# Tuning a minibinder against a Cys-tRNA deacylase

The target is Cys-tRNA(Pro)/Cys-tRNA(Cys) deacylase from Pseudoalteromonas, possibly a single domain of it. The site centers on a beta strand near the N-terminus, flanked by loops and helices.

Target sequence: MTPAVTLLEKHKHAYELLSFSHDPQADNYGQEVVAKLSLDCESVFKTLVLKTANNDYVVAITTVNRTVDTKALAKLVGCKKVAMASASEVERITGYVLGGVSPFAQKKRLPTFVYQSALQQPRIYVSAGKRGVELAIAPDVLAQLLPVKFGAF

Starting binder: QDEALDFWEEDGVYHARISDGTLFEAWRVADEIGLRLSPPGSRRSRTLAADPDDLDDELDDFLSFVDSRRYRRYFRRFLRRLRRRGARLLRRRR

This is the structural model for those sequences.
């Protein structure tokens, strides 16, 4: 069990744990998840870490088929500019390996921004903290366990 | 070991339920096998999508989702019944 699954169990949230044979040579992990688990791409979310000019970190959760509008995200954060954190920063800050970042049980509790389309999904898929392993949850579980704001970015 | 499996097939999905309500499911999509294990209630479930050739290697981890040797025994009985009824479902790709 990953730390993310342990957290869900501790708080007694409903979830489905899904695994597949991850190909480390795959070009796009999000597309691999969609294909190998036969999911709707609008329901599959990736967890990204961004950094402000002041070296503060924030988490962005959006669908695997979207890119972050960093200007829109900076406005939601309340800062001038955000940029993607480096792979080493992501791993250090979250405690997860890049490509396997779960929104749950990160080493640091960070302000978290969730793309608003999540609210239209009965269930969303996020990493369980390990490549090839996903969690299916109701989107409100994010708001119950994390310091979440929903928005367009 | 002495507990009957309630076994059925519907729309290409094979199901088995044991007396405590735990549900086992299996299906085939293209060249892969899907397996699902759902303990009583709807709070938790585990799904595995795997190549049939990799199944033995992945099965112990999949079954560790439940902490009972009883469920592992019943799941293997489920697979055995699938082999008798749907050998092609679990056949290795050639």
């Amino acid at each position: 069990m990953t730390p993310a699954v342990t957290l869900l169990e501790k708080h007694k949230h409903a979830y489905e744990l899904l695994s597949f044979s991850h190909d480390p040579q795959a070009d796009n992990y999000g597309q691999e998840v969609v294909a190998k688990l036969s999911l709707d791409c609008e329901s599959v979310f990736k967890t990204l870490v961004l950094k402000t000019a002041n070296n503060d970190y924030v988490v962005a959760i959006t669908t695997v088929n979207r890119t972050v509008d960093t200007k829109a995200l900076a406005k939601l954060v309340g800062c001038k500019k955000v940029a993607m954190a480096s792979a080493s920063e992501v791993e250090r800050i979250t405690g997860y390996v890049l490509g396997g970042v779960s929104p749950f049980a990160q080493k640091k509790r960070l302000p978290t921004f969730v793309y608003q389309s999540a609210l239209q999904q009965p269930r969303i898929y996020v990493s369980a903290g390990k490549r090839g392993v996903e969690l299916a949850i109701a989107p409100d579980v994010l708001a119950q366990l994390l310091p979440v704001k929903f928005g367009a970015f | 070991q002495d507990e009957a499996l309630d076994f059925w097939e519907e729309d290409g999905v094979y199901h088995a339920r044991i007396s405590d309500g735990t549900l086992f499911e299996a299906w085939r999509v293209a060249d892969e096998i899907g397996l699902r294990l759902s303990p009583p209630g709807s709070r938790r479930s585990r799904t595995l999508a795997a190549d049939p050739d990799d199944l033995d290697d992945e099965l112990d981890d999949f079954l560790s989702f439940v902490d009972s040797r009883r469920y592992r025994r019943y799941f293997r009985r489920f697979l055995r019944r699938l082999r008798r009824r749907g050998a092609r479902l679990l056949r290795r790709r050639r």

All structures and binding changes here are computed predictions, not experimental observations. The 94-residue starting binder has no reliably modelled position on the target. Each candidate mutates the incumbent, meaning the best design so far, and is compared with it.

## 1. V29R/S64D/F65W

When you put V29R/S64D/F65W into the binder, predicted affinity rises. A defined binding pose emerges, with the binder's Trp65, in a loop, resting against target Met1 and Leu17. The broad indole ring suits those nonpolar neighbors. Arg29 hydrogen-bonds to target Ser38, while Asp64 makes no lasting contact. The mutations share the credit, and all are carried forward.

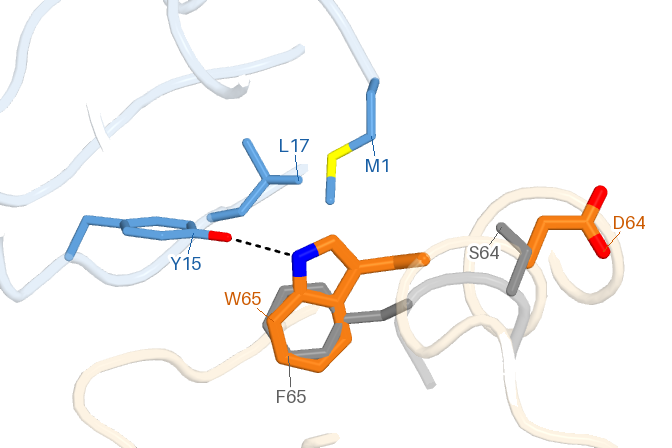
F65W and S64D near target Met1, Tyr15 and Leu17, with old side chains gray, new ones orange and target residues blue. These views use one predicted model apiece and draw its polar contacts as dashes; the discussion ignores those that don't recur across predictions.

## 2. E32Q/R44D/L48S

Should E32Q/R44D/L48S be adopted, the target is expected to be held far more weakly. No reliable pose remains. In the incumbent, Glu32 lies against target Lys36, Leu48 covers target Ser19, and Arg44 forms a salt bridge with target Glu9. Aspartate could repel that glutamate, though the blame cannot be separated here. The incumbent stays.

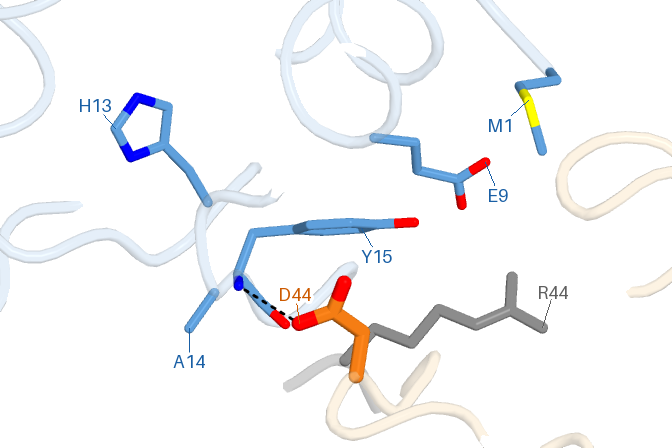
R44D beside target Met1, Glu9, His13, Ala14 and Tyr15.

## 3. A49V

Once A49V is made, the binder is predicted to grip more tightly than the incumbent. Position 49 belongs to the binder strand that pairs with the target's, making backbone hydrogen bonds to target Ser19 and Ser21. Valine keeps those and also reaches target Leu37, while the binder's Asp54 gains a bond to Ser21. Extra hydrophobic contact and valine's preference for strands probably both help. Val49 is kept.

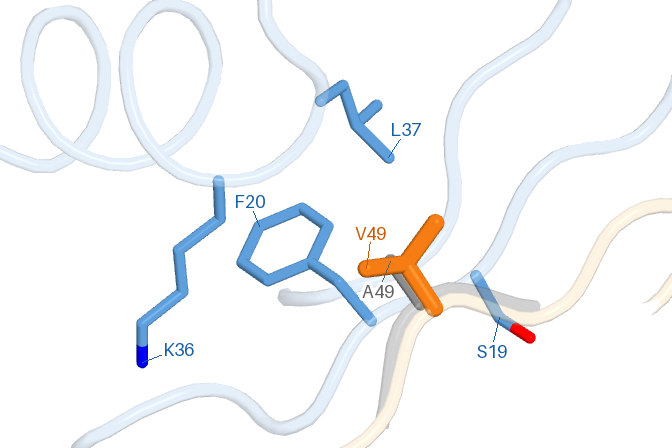
A49V among target Ser19, Phe20, Lys36 and Leu37.

## 4. R43W/L48N/V49I

The R43W/L48N/V49I variant's modelled grip is far looser than before. Trp43 still lies along the target loop around Lys12, and Asn48 trades leucine's packing for a hydrogen bond to target Ser19. Ile49 touches target Phe20 instead of Leu37 and loses its backbone bond to Ser21. The binder's Asp51 and Asp54 also release Ser21, and Trp65 loses a bond to target Tyr15. One end of the pairing appears to fray, and the candidate is dropped.

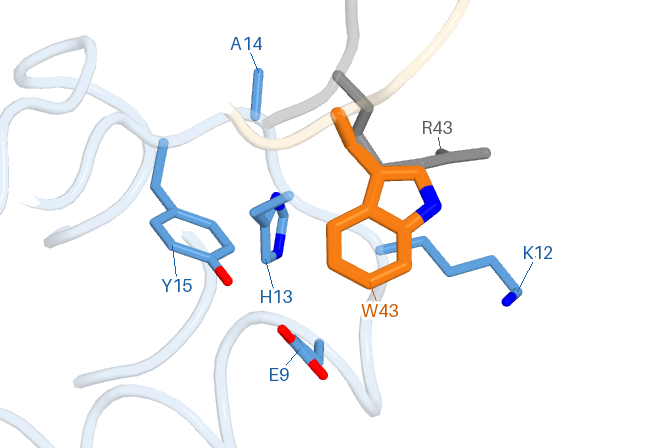
R43W with target Glu9, Lys12, His13, Ala14 and Tyr15.

## 5. R29K/R43A/W65F

With R29K/R43A/W65F in the binder, predicted affinity falls. Position 29 has no persistent contact either way. Ala43 gives up arginine's contacts with target Lys12, His13 and Ala14, and the binder slides: residue 43's backbone now bonds to target Ser19 instead of Tyr15. Phe65 moves to a patch including target Arg123 and Ile137. The two larger side chains may help hold the strands in register, and the incumbent stands.

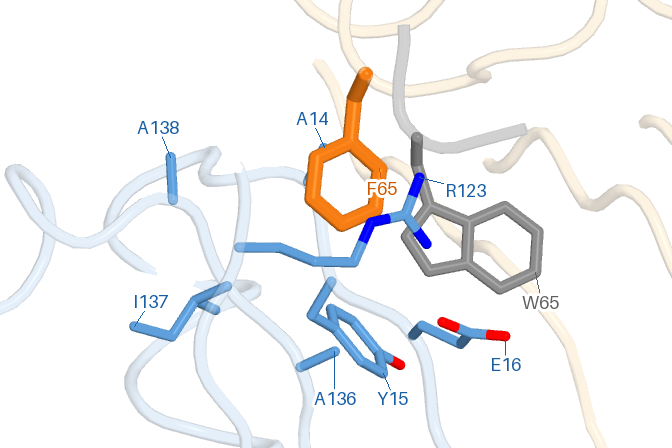
W65F near target Ala14, Tyr15, Glu16, Arg123 and Ile137, with the incumbent overlaid on the candidate's pose.

## 6. E32M/R44N/E58Y

Should E32M/R44N/E58Y be adopted, the model has the target held more tightly. Met32 settles against target Lys36, and Tyr58, on a helix, against target Ser21, where the glutamates had only grazed them. Asn44 gives up the salt bridge to target Glu9 but hydrogen-bonds to the backbone of target Tyr15. The binder's Asp54 loses its bond to Ser21.

Fuller packing may outweigh these losses, though no mutation is tested alone. This becomes the incumbent.

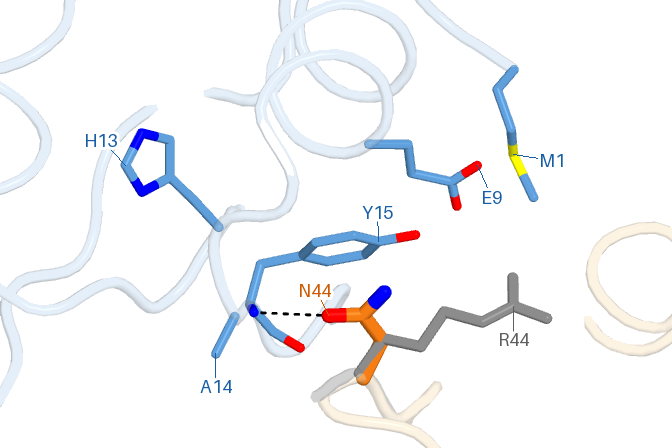
R44N beside target Met1, Glu9, His13, Ala14 and Tyr15.

## 7. N44S/D64S/W65F

Once N44S/D64S/W65F is made, the computed grip is looser than the incumbent's. The shorter Ser44 still touches target Tyr15 but no longer bonds to its backbone. Phe65 contacts target Met1 and Leu17, yet lacks the ring NH that lets tryptophan bond to Tyr15. Position 64 stays off the interface. Weaker anchoring at Tyr15 is a plausible cause, and nothing is kept.

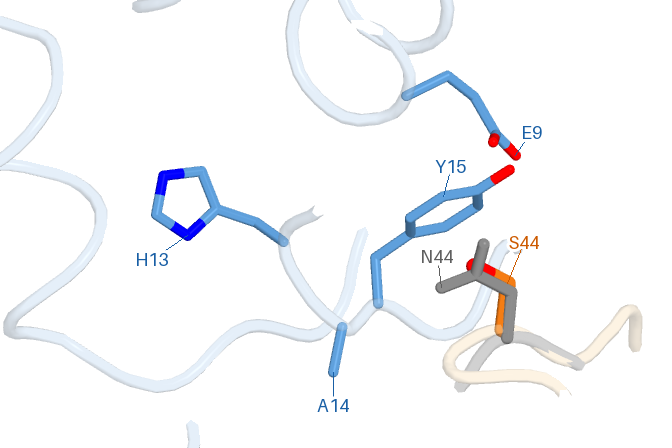
N44S beside target Glu9, His13, Ala14 and Tyr15.

## 8. W65L

The W65L variant's predicted grip is looser than before. Leucine offers hydrophobic contact with target Met1 and Leu17 but cannot hydrogen-bond to target Tyr15. The binder's Arg46 switches from target Ser19 to Tyr15, and Asn44 loses its bond to the Tyr15 backbone. This single mutation suggests that a greasy side chain alone is not enough here, so Trp65 stays.

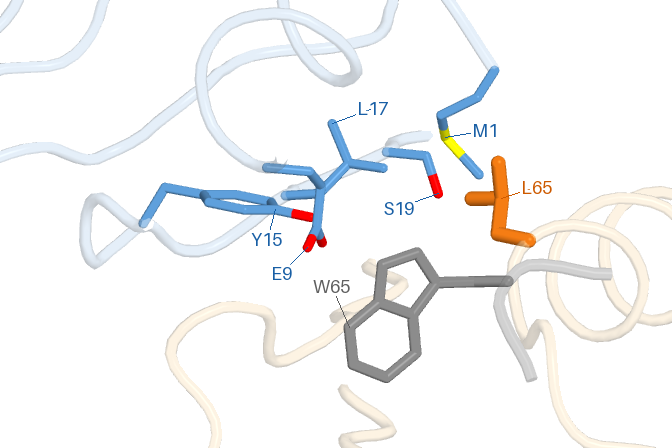
W65L among target Met1, Glu9, Tyr15, Leu17 and Ser19.

## 9. L48S

When L48S goes into the binder, predicted affinity falls sharply. Leucine had covered target Ser19, whereas serine hydrogen-bonds to target Glu16 in a different pose altogether. Leucine's nonpolar bulk probably helps seat the strand, and losing it may also have hurt candidate 2. Leu48 stays.

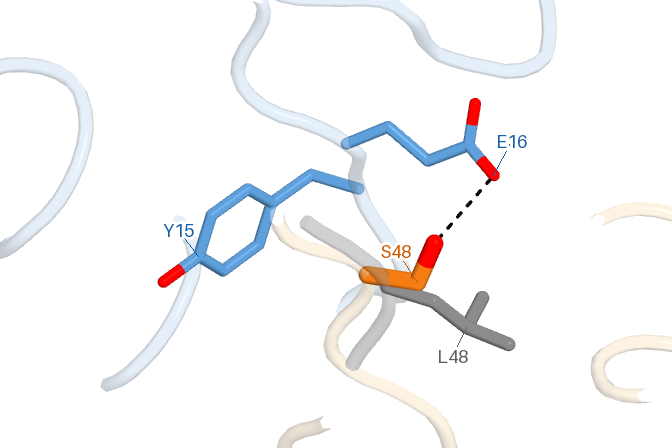
L48S near target Tyr15 and Glu16, with the incumbent overlaid on the candidate's pose.

## 10. F24Y

Should F24Y be adopted, the target is predicted to be held more tightly. Neither ring, on a strand away from the interface, makes lasting target contact. Elsewhere, the binder's Arg46 gains a bond to the backbone of target Leu17, Trp65 leans on target Tyr15, and Val66 meets target Met1. The added hydroxyl may adjust the binder's fold, but the contacts do not reveal how. Tyr24 is carried forward.

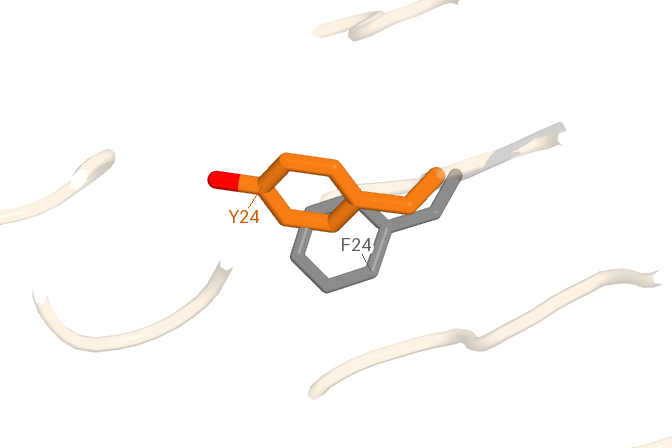
F24Y, with no target residue near enough to draw.

## 11. R43I/L48Y/V49A

Once R43I/L48Y/V49A is made, the binder is expected to grip far more loosely than the incumbent. The model cannot place it with confidence. Isoleucine cannot reproduce Arg43's salt bridge to target Glu9 or its bond to the backbone of target Lys12. Tyrosine puts a larger ring where leucine covered target Ser19, and alanine undoes the reach to target Leu37. Any of these could contribute, and none is kept.

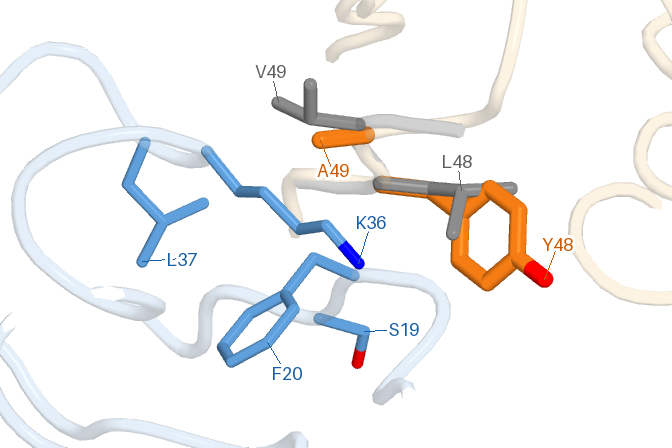
V49A and L48Y near target Ser19, Phe20, Lys36 and Leu37.

## 12. T47D

The T47D variant's computed grip is much looser than before. Thr47 sits mid-strand, hydrogen-bonding to target Glu16, touching Leu18 and pairing with the backbones of Leu17 and Ser19. Asp47 retains only Leu17 as a partner, in a different pose. Aspartate is a poor strand former and probably repels Glu16, so Thr47 stays.

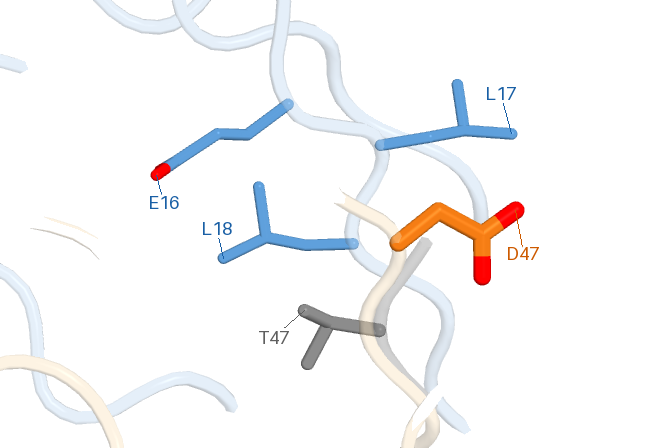
T47D beside target Glu16, Leu17 and Leu18.

## 13. V49F

When you put V49F into the binder, modelled affinity drops steeply. No dependable pose is found. The space beside target Leu37 accommodates valine, but a phenyl ring may be too large to fit without prying apart the backbone bonds to target Ser19 and Ser21. Val49 stays.

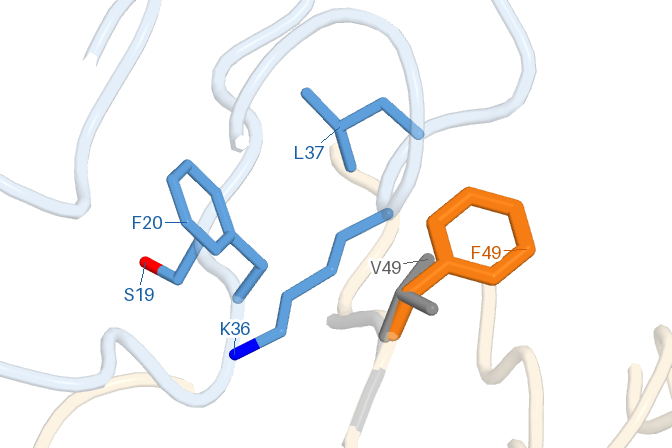
V49F among target Ser19, Phe20, Lys36 and Leu37, with the candidate overlaid on the incumbent's pose.

## 14. R46Y

Should R46Y be adopted, the predicted hold on the target is far weaker. Arg46, on the pairing strand, lies along target Leu17 and hydrogen-bonds to its backbone and to target Ser19. Tyrosine touches Leu17 and target Tyr15 but makes neither bond. The binder's Trp65 also leaves Tyr15, and Val66 leaves target Met1. Packing apparently cannot replace arginine's polar tip, so the incumbent stands.

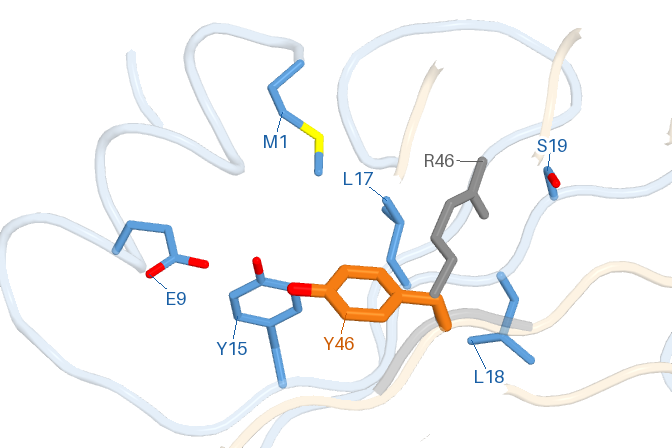
R46Y among target Met1, Glu9, Tyr15, Leu17, Leu18 and Ser19.

## 15. R46W

Once R46W is made, the modelled grip is far looser than the incumbent's. Tryptophan keeps contact with target Leu17 but misses arginine's hydrogen bonds. The binder's Trp65 again shifts from target Tyr15 to Leu17, and Asn44 loses a bond to target Glu9. Both aromatics seem to disturb their neighbors, and Arg46 stays.

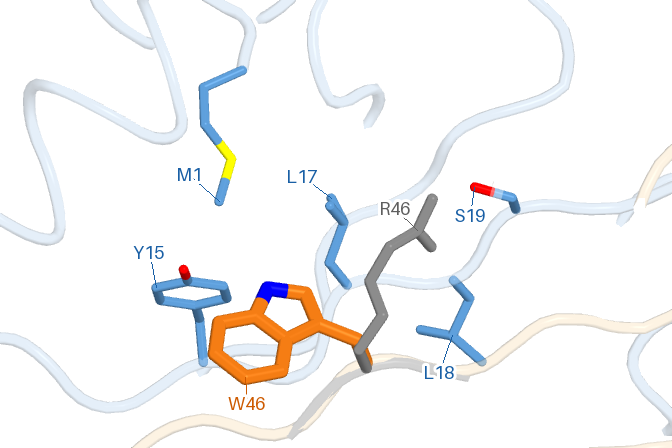
R46W among target Met1, Tyr15, Leu17, Leu18 and Ser19.

## 16. S45T/R46L/L48A

The S45T/R46L/L48A variant's predicted grip is far looser than before. Thr45 preserves the backbone pairing and adds contact with target Glu16. Leu46 touches target Leu17 without arginine's bonds, and Ala48 only brushes target Ser19. The binder's Tyr58 picks up Ser19, but Asn44 and Trp65 lose bonds to target Tyr15, and Asp51 to target Ser21. The result fits earlier losses at 46 and 48, leaves Thr45's effect unknown, and keeps the incumbent in place.

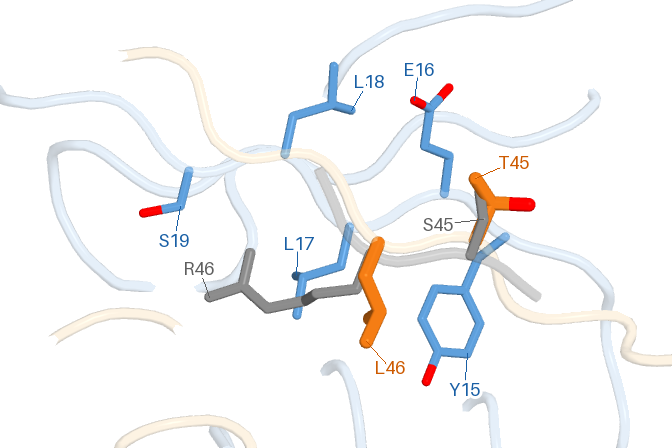
S45T and R46L along the target strand from Tyr15 to Ser19.

## The resulting design

Candidate 10 is the best overall, carrying F24Y/V29R/E32M/R44N/A49V/E58Y/S64D/F65W. It is predicted to bind far better than the start, with a confidently modelled interface.

Final binder: QDEALDFWEEDGVYHARISDGTLYEAWRRADMIGLRLSPPGSRNSRTLVADPDDLDDYLDDFLDWVDSRRYRRYFRRFLRRLRRRGARLLRRRR

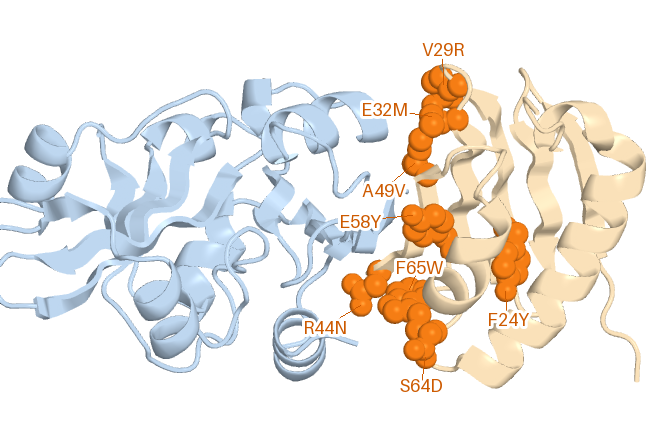
The final complex, with the target pale blue, the binder pale orange and side chains that differ from the start as orange spheres.

## What this target wants

The predictions favor a binder strand whose backbone, at positions 45, 47 and 49, pairs with target Tyr15, Leu17, Ser19 and Ser21. Along it, they favor a long hydrogen-bond donor at 46 (arginine), an uncharged hydroxyl facing target Glu16 at 47 (threonine), aliphatic bulk at 48 (leucine) and a compact hydrophobe toward target Leu37 at 49 (valine). Beside the strand, Trp65 both packs against and bonds to target Tyr15. Tyr24 appears to help indirectly.

Evidence is less direct for the binder's Arg43 and Asn44, which engage target Glu9 and nearby backbone, and for Met32 and Tyr58, which cover target Lys36 and Ser21. These were only changed in groups. The binder's Arg36, which forms a salt bridge with target Glu16, was never varied.

The predictions argue against aromatics at 46, a negative charge at 47, a small polar residue at 48, a bulky ring at 49, and giving up tryptophan's hydrogen bond at 65.